Mutating a minibinder against a VOC family protein

The starting design was a 67-residue minibinder that laid a helix across the target's sheet and paired a strand with one of the target's own. The target was a VOC family protein from Hyphomicrobiales. All structures here were computed, and the effect of each mutation was judged from a prediction of the interface rather than from an experiment.

Target sequence: MDIQGIYAALATTNMAASERFYTLLFERRPDDRPMDSLIQWRGVAGANIQIFLNESNAGSSMCTIVVPNMDKARASLERVGLTLGKEKAGDFGRVAHIRDPDGNQLTLAEPPGATQAR

Starting design: MKIEMKKYSRSDLIAMGLALFAIADQEDEEKLYNLQLVYRGKVFKLIATKAEAEETMKEIKEYLESQ

A model of the two together, with the target as the first chain:
């Protein structure tokens, strides 16, 4: 089976608010809008993310985004007006959370060994 | 949840452990969480309660330490 890409999907009840939030988070506008109820960013760390209108699933999704440096990621979010929560450290590295307008939880995660650019 | 550890790279297992930590850090102990991990061009889907996430994190840690 030849695969050209995979999309992680996050539901929203408010396309405009979600578009504003994820445009700030990704620091670019969506790459595509196939229809009014669907927007997409491609090439987010080699994968794709889409936001779609769906009232029954909005706010119940979780997505983890791996970053090489939590302090730099926090600074980038603050520059665009987004507040990342307090970080917690565990066996696999550090995590910190932020919620989108629908209450979906995004987690920035920093693995150990930052010298390997991970 | 059950993970066939041998089928994943060390980097993938660490990323999965971090994603499970996000579930373990939740407050609702009864909820079944549905998390998507986007990492290195892949999308992983993780479904677990808080307790299941904590248990799986321990299993991953033990596996990685045994390698």
């Amino acid at each position: 089976m030849d695969i050209q890409g995979i999309y992680a999907a996050l539901a929203t009840t408010n396309m405009a608010a979600s578009e504003r939030f994820y445009t700030l988070l990704f620091e670019r506008r969506p790459d595509d809008r196939p229809m009014d109820s669907l927007i997409q960013w491609r090439g987010v760390a080699g994968a794709n993310i889409q936001i779609f209108l769906n009232e029954s699933n909005a706010g119940s999704s979780m997505c983890t985004i791996v970053v090489p440096n939590m302090d730099k990621a926090r600074a980038s979010l603050e520059r665009v007006g987004l507040t990342l929560g307090k970080e917690k450290a565990g066996d696999f590295g550090r995590v910190a959370h932020i919620r989108d307008p629908d209450g979906n939880q995004l987690t920035l995660a920093e693995p150990p060994g930052a010298t390997q650019a991970r | 949840m059950k993970i066939e550890m041998k089928k994943y790279s060390r980097s993938d297992l660490i990323a999965m452990g971090l994603a499970l930590f996000a579930i373990a850090d939740q407050e609702d102990e009864e909820k079944l969480y549905n998390l998507q991990l986007v990492y290195r061009g892949k999308v992983f889907k993780l479904i677990a309660t808080k307790a299941e996430a904590e248990e799986t994190m321990k299993e991953i840690k033990e596996y990685l330490e045994s390698q």

In the binder's first helix, L18 sat among target F92, G93, A109 and P111, while F21 covered target K88, A89, G90 and V95. The binder's first strand made backbone hydrogen bonds with target M62 and T64, and its second helix reached target D91 and F92. Each step applied one mutation to the working design, the best so far, and was compared with it.

The first step, I60V, was predicted to be very harmful. In the binder's second helix, I60 had rested against target F92, and with valine the complex could not be placed reliably. Valine is one carbon shorter, so it may have fallen short of the aromatic ring.

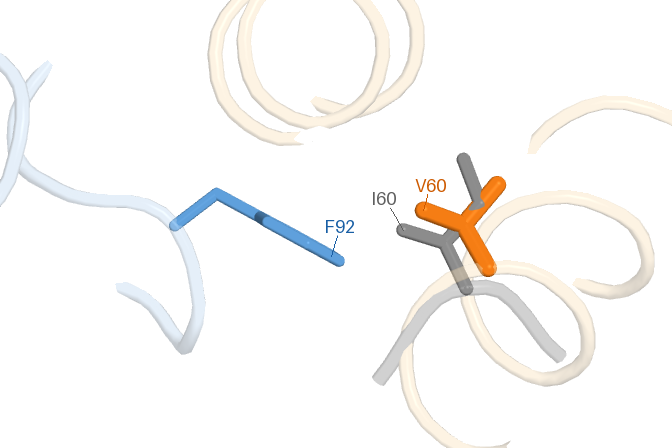
I60V beside target F92, with the old side chain in gray, the new one in orange and target residues in blue. Throughout, dashed lines are the polar contacts of just the one model drawn; some don't hold up in repeat predictions, and the text doesn't count them.

F21Y, in the first helix, was strongly disfavored by the calculation. The phenylalanine had lain over target K88 through G90 and V95, whereas the tyrosine variant gave no dependable model. The added hydroxyl may have lacked room or a hydrogen-bonding partner there.

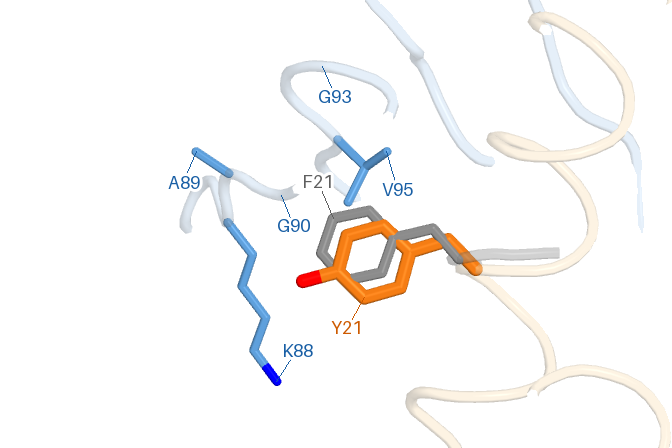
F21Y with target K88, A89, G90, G93 and V95.

The calculation weighed heavily against L18V. Leucine had filled the largely nonpolar patch around target F92, A109 and P111, and valine left the binder's placement uncertain. Being shorter and less suited to a helix, valine probably fitted this site poorly.

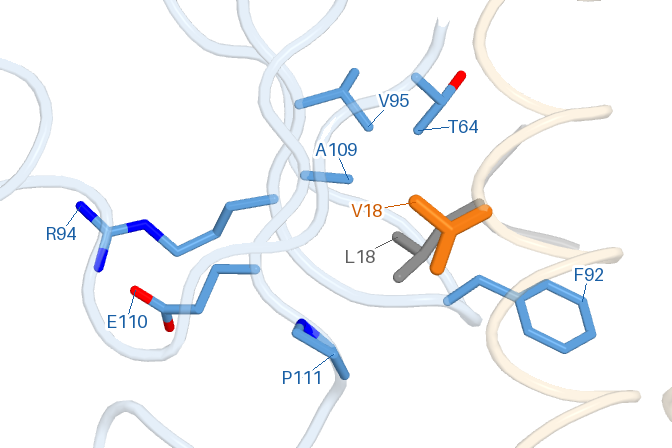
L18V near target F92, V95, A109 and P111.

Next door, G17L was predicted to do severe harm. The glycine had only grazed target F92, and no convincing complex emerged with leucine. A bulky side chain may have crowded the space that the target's ring occupied.

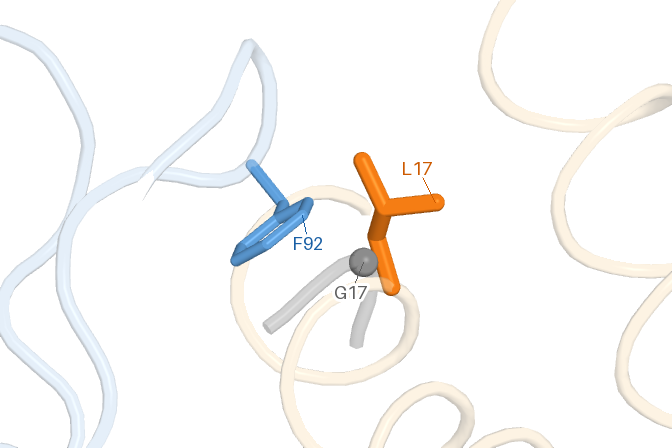
G17L next to target F92.

D25E was predicted to be very helpful. At the end of the first helix, glutamate kept aspartate's salt bridge to target K88 and hydrogen bond to H97, though it no longer packed against K88. Binder V38 and R40 gained backbone hydrogen bonds to target T64 and A45, respectively, while binder A22 lost target T107 and binder Q26 lost M62 and Q105. The longer side chain may have held its partners while letting the strands pair more fully. E25 entered the working design.

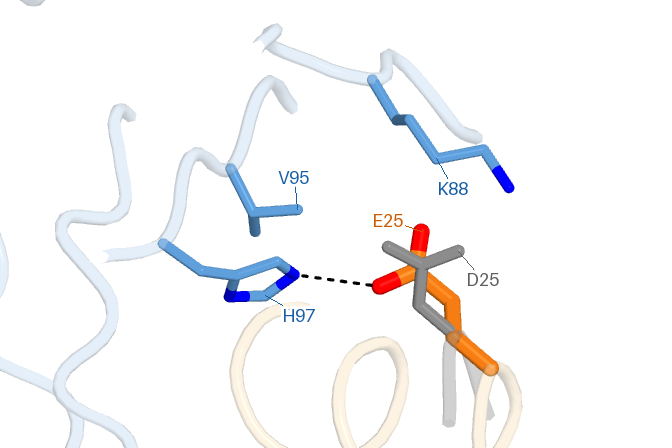
D25E with target K88, V95 and H97.

L18M was predicted to be very harmful. The leucine, which by now also touched target V95, gave way to a flexible, unbranched chain, and the model no longer settled on a clear arrangement. Together with the valine result, this suggested that the patch selected for leucine's shape as well as its nonpolar character.

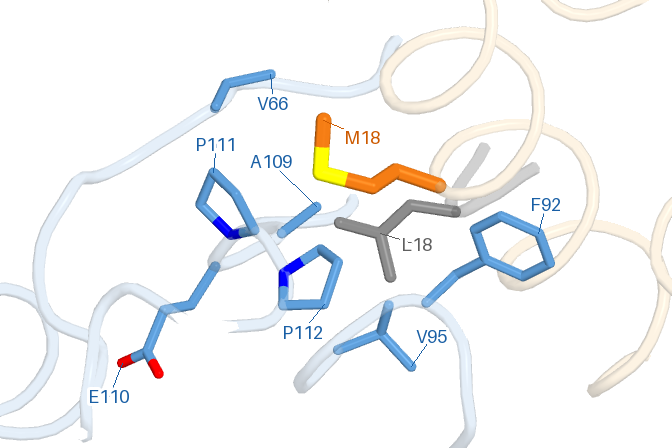
L18M near target V66, F92, V95, A109 and P111.

In the loop between the binder's strands, G41R was sharply disfavored. Glycine had made a backbone hydrogen bond with target A45, but the arginine variant could not be positioned with confidence. Tight turns often need backbone angles that glycine adopts easily, which may explain the cost.

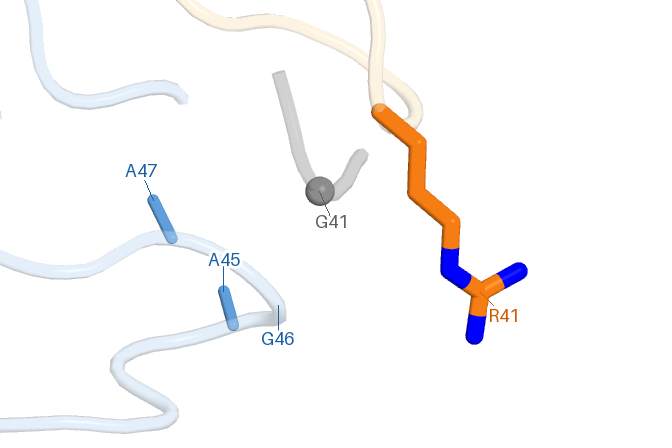
G41R alongside target A45, G46 and A47.

The calculation favored E55Q, which was carried forward. Neither residue at this position in the second helix made lasting contact with the target, although binder Q26 regained its contact with target M62. Removing a negative charge may have acted indirectly, but the contacts did not establish a cause.

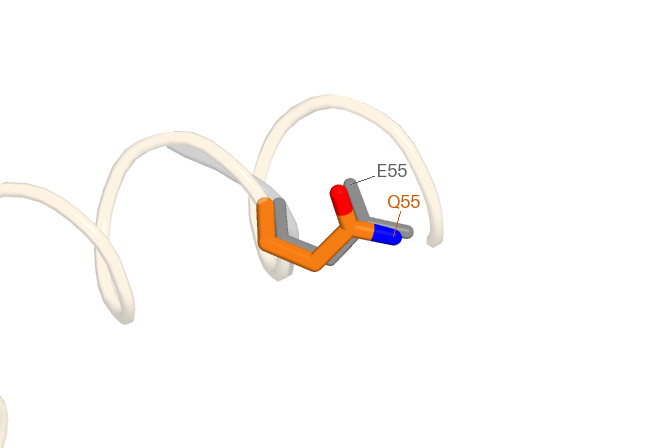
E55Q, with no target residue close enough to be drawn.

Q26R was predicted to be highly harmful. Glutamine, in the loop after the first helix, had leaned on target M62, and arginine yielded no trustworthy complex. Its extra length or positive charge may have been unwelcome near target R99.

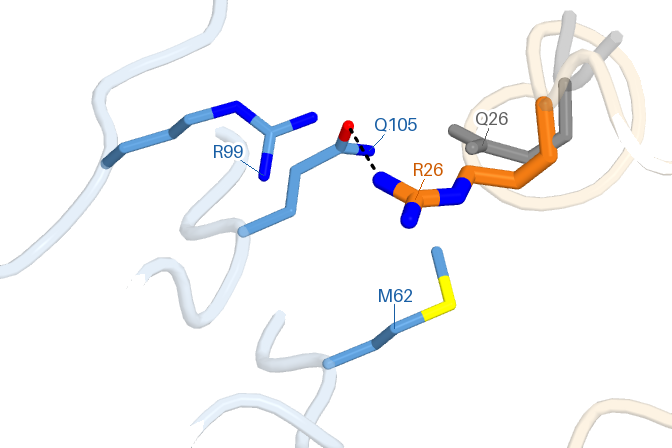
Q26R with target M62, R99 and Q105.

M57V, in the second helix, was disfavored by the calculation. Valine still touched target F92, as methionine had, and binder L18 picked up target V95. However, binder F21 lost target K88, A89 and G90. Branching close to the backbone may have shifted how the helices sat against that target loop.

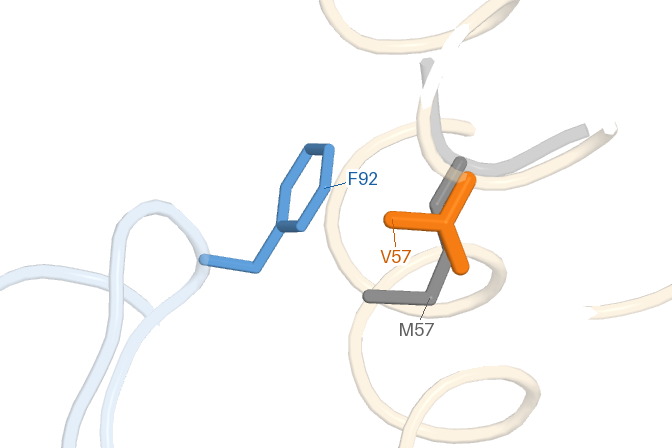
M57V beside target F92.

G41N was predicted to be harmful. Asparagine preserved the backbone hydrogen bond to target A45 and added a contact with target G46, so the contacts alone did not explain the decline. It tolerates glycine-like backbone angles better than arginine does, which could account for its smaller penalty.

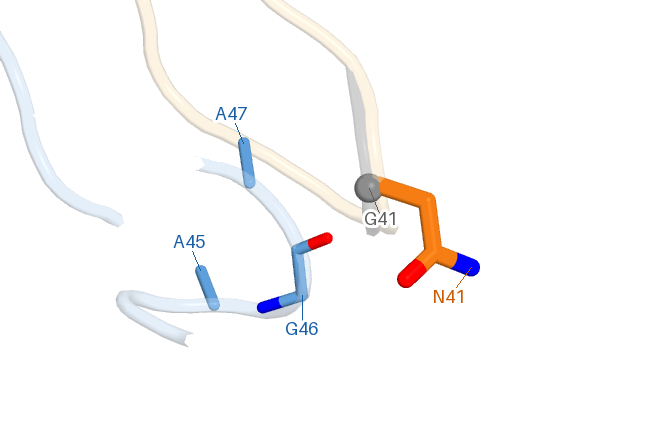
G41N alongside target A45, G46 and A47.

For K42L, in the second strand, the predicted harm was large. Lysine had just brushed target I6 and A47, and leucine made no persistent contact. So small a loss hardly explained the result, though an exposed position may simply have suited a charged side chain better.

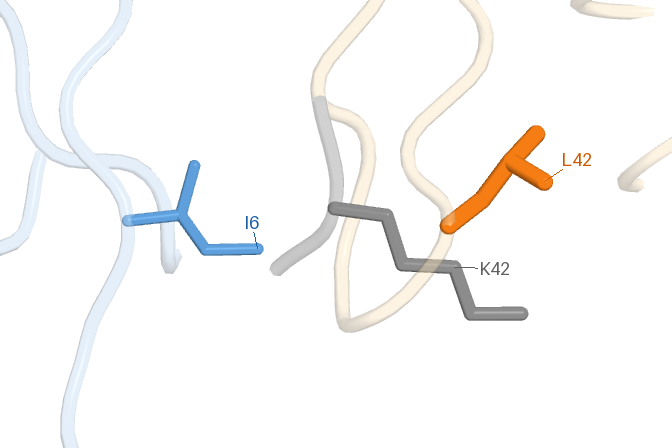
K42L near target I6.

I23V was heavily disfavored. In the first helix, isoleucine had packed against target M62, and with valine the binder found no reliable seat. The missing carbon may have loosened packing against the methionine or within the binder itself.

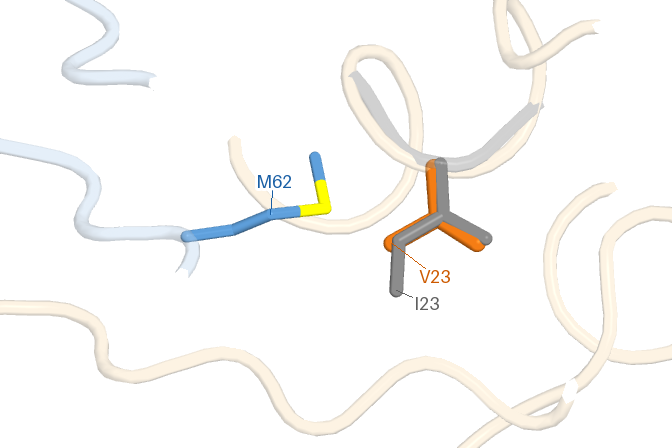
I23V beside target M62.

The calculation also judged V38G, and found it very harmful. This first-strand valine had made a backbone hydrogen bond with target T64, and the glycine variant produced no credible complex. Glycine can form the same bond, but its flexibility probably destabilized the strand that presented it.

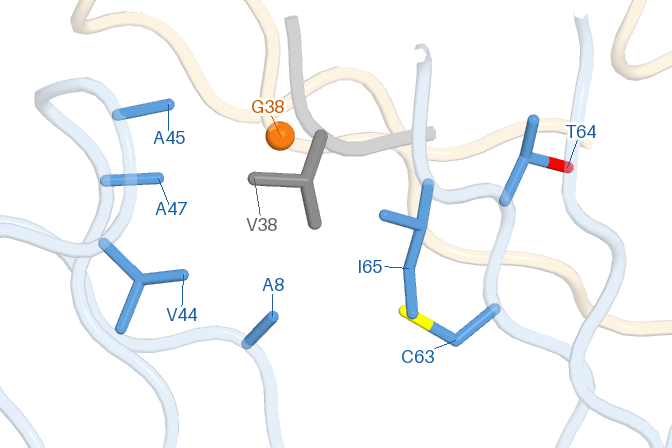
V38G among target A8, V44, A47, C63, T64 and I65.

L35N, in the same strand, was predicted to be helpful and joined the working design. Asparagine kept leucine's contact with target M62 and added hydrogen bonds to both the backbone and side chain of target T64. Binder Q36 gained a hydrogen bond to the target M62 backbone, and binder L18 and A22 gained contacts with target V95 and T107, respectively, although binder I23 lost M62. The small amide probably suited this site because it could satisfy polar groups that leucine could not.

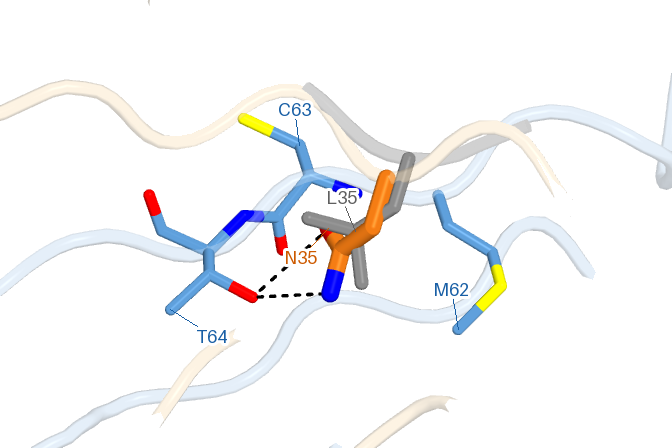
L35N with target M62, C63 and T64.

I14V was predicted to be harmless, with no clear benefit, so the working design kept isoleucine. In the first helix, I14 had touched target F92 and P111, while valine reached only F92. The contact with the proline apparently contributed little from this position.

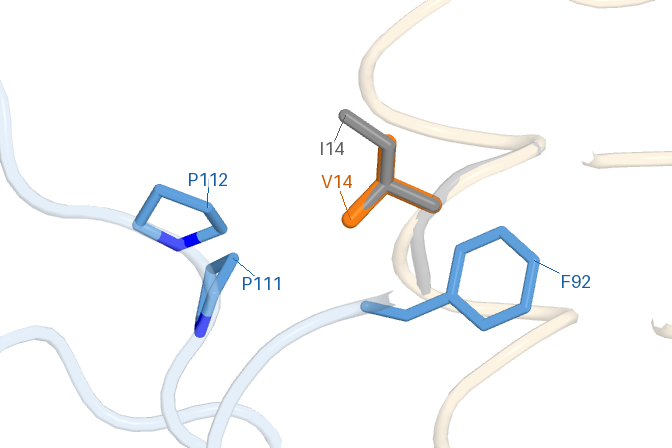
I14V near target F92, P111 and P112.

M57I was strongly disfavored by the calculation. Isoleucine maintained methionine's contact with target F92, but binder F21 lost target K88. Like valine, isoleucine branches near the backbone, and both disturbed F21, suggesting a need for methionine's slender reach. The contacts did not explain why isoleucine fared worse than valine.

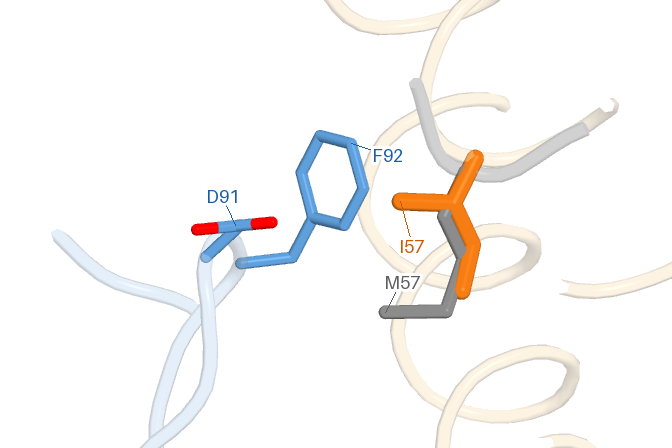
M57I with target D91 and F92.

The best design overall carried D25E, E55Q and L35N. It was predicted to be far better than the starting design, and its interface was modelled with confidence.

Final design: MKIEMKKYSRSDLIAMGLALFAIAEQEDEEKLYNNQLVYRGKVFKLIATKAEAEQTMKEIKEYLESQ

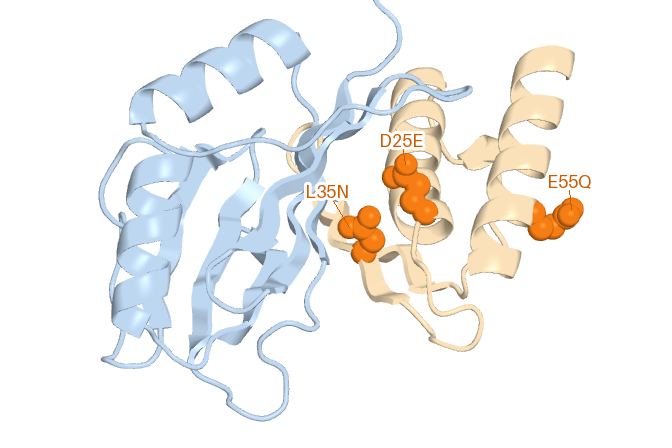
The whole final complex, with the target in pale blue, the binder in pale orange and the side chains that differ from the start as orange spheres.

Against this target, the predictions favor closely fitted nonpolar side chains around its F92 and V95. On the binder, that means leucine at 18, phenylalanine at 21, methionine at 57 and isoleucine at 60, with glycine at 17 apparently leaving room. Position 14 accepts either isoleucine or valine. At the edge of this patch, glutamate at 25 is preferred for reaching target K88 and H97, while binder K61 pairs with target D91 in the model.

The predictions also favor a well-paired strand along target M62 to T64, with asparagine at binder position 35 for hydrogen bonds, valine at 38 for support and glycine at 41 in the turn beside target A45. Binder Q36 adds further hydrogen bonds, though it was never varied. I23, Q26 and K42 are best kept, and glutamine is preferred to glutamate at 55 despite lying away from the interface. The changes to avoid are shorter side chains at 18, 23 or 60, methionine at 18, a hydroxyl at 21, branching near the backbone at 57, arginine at 26, glycine at 38, and added bulk at 17 or 41.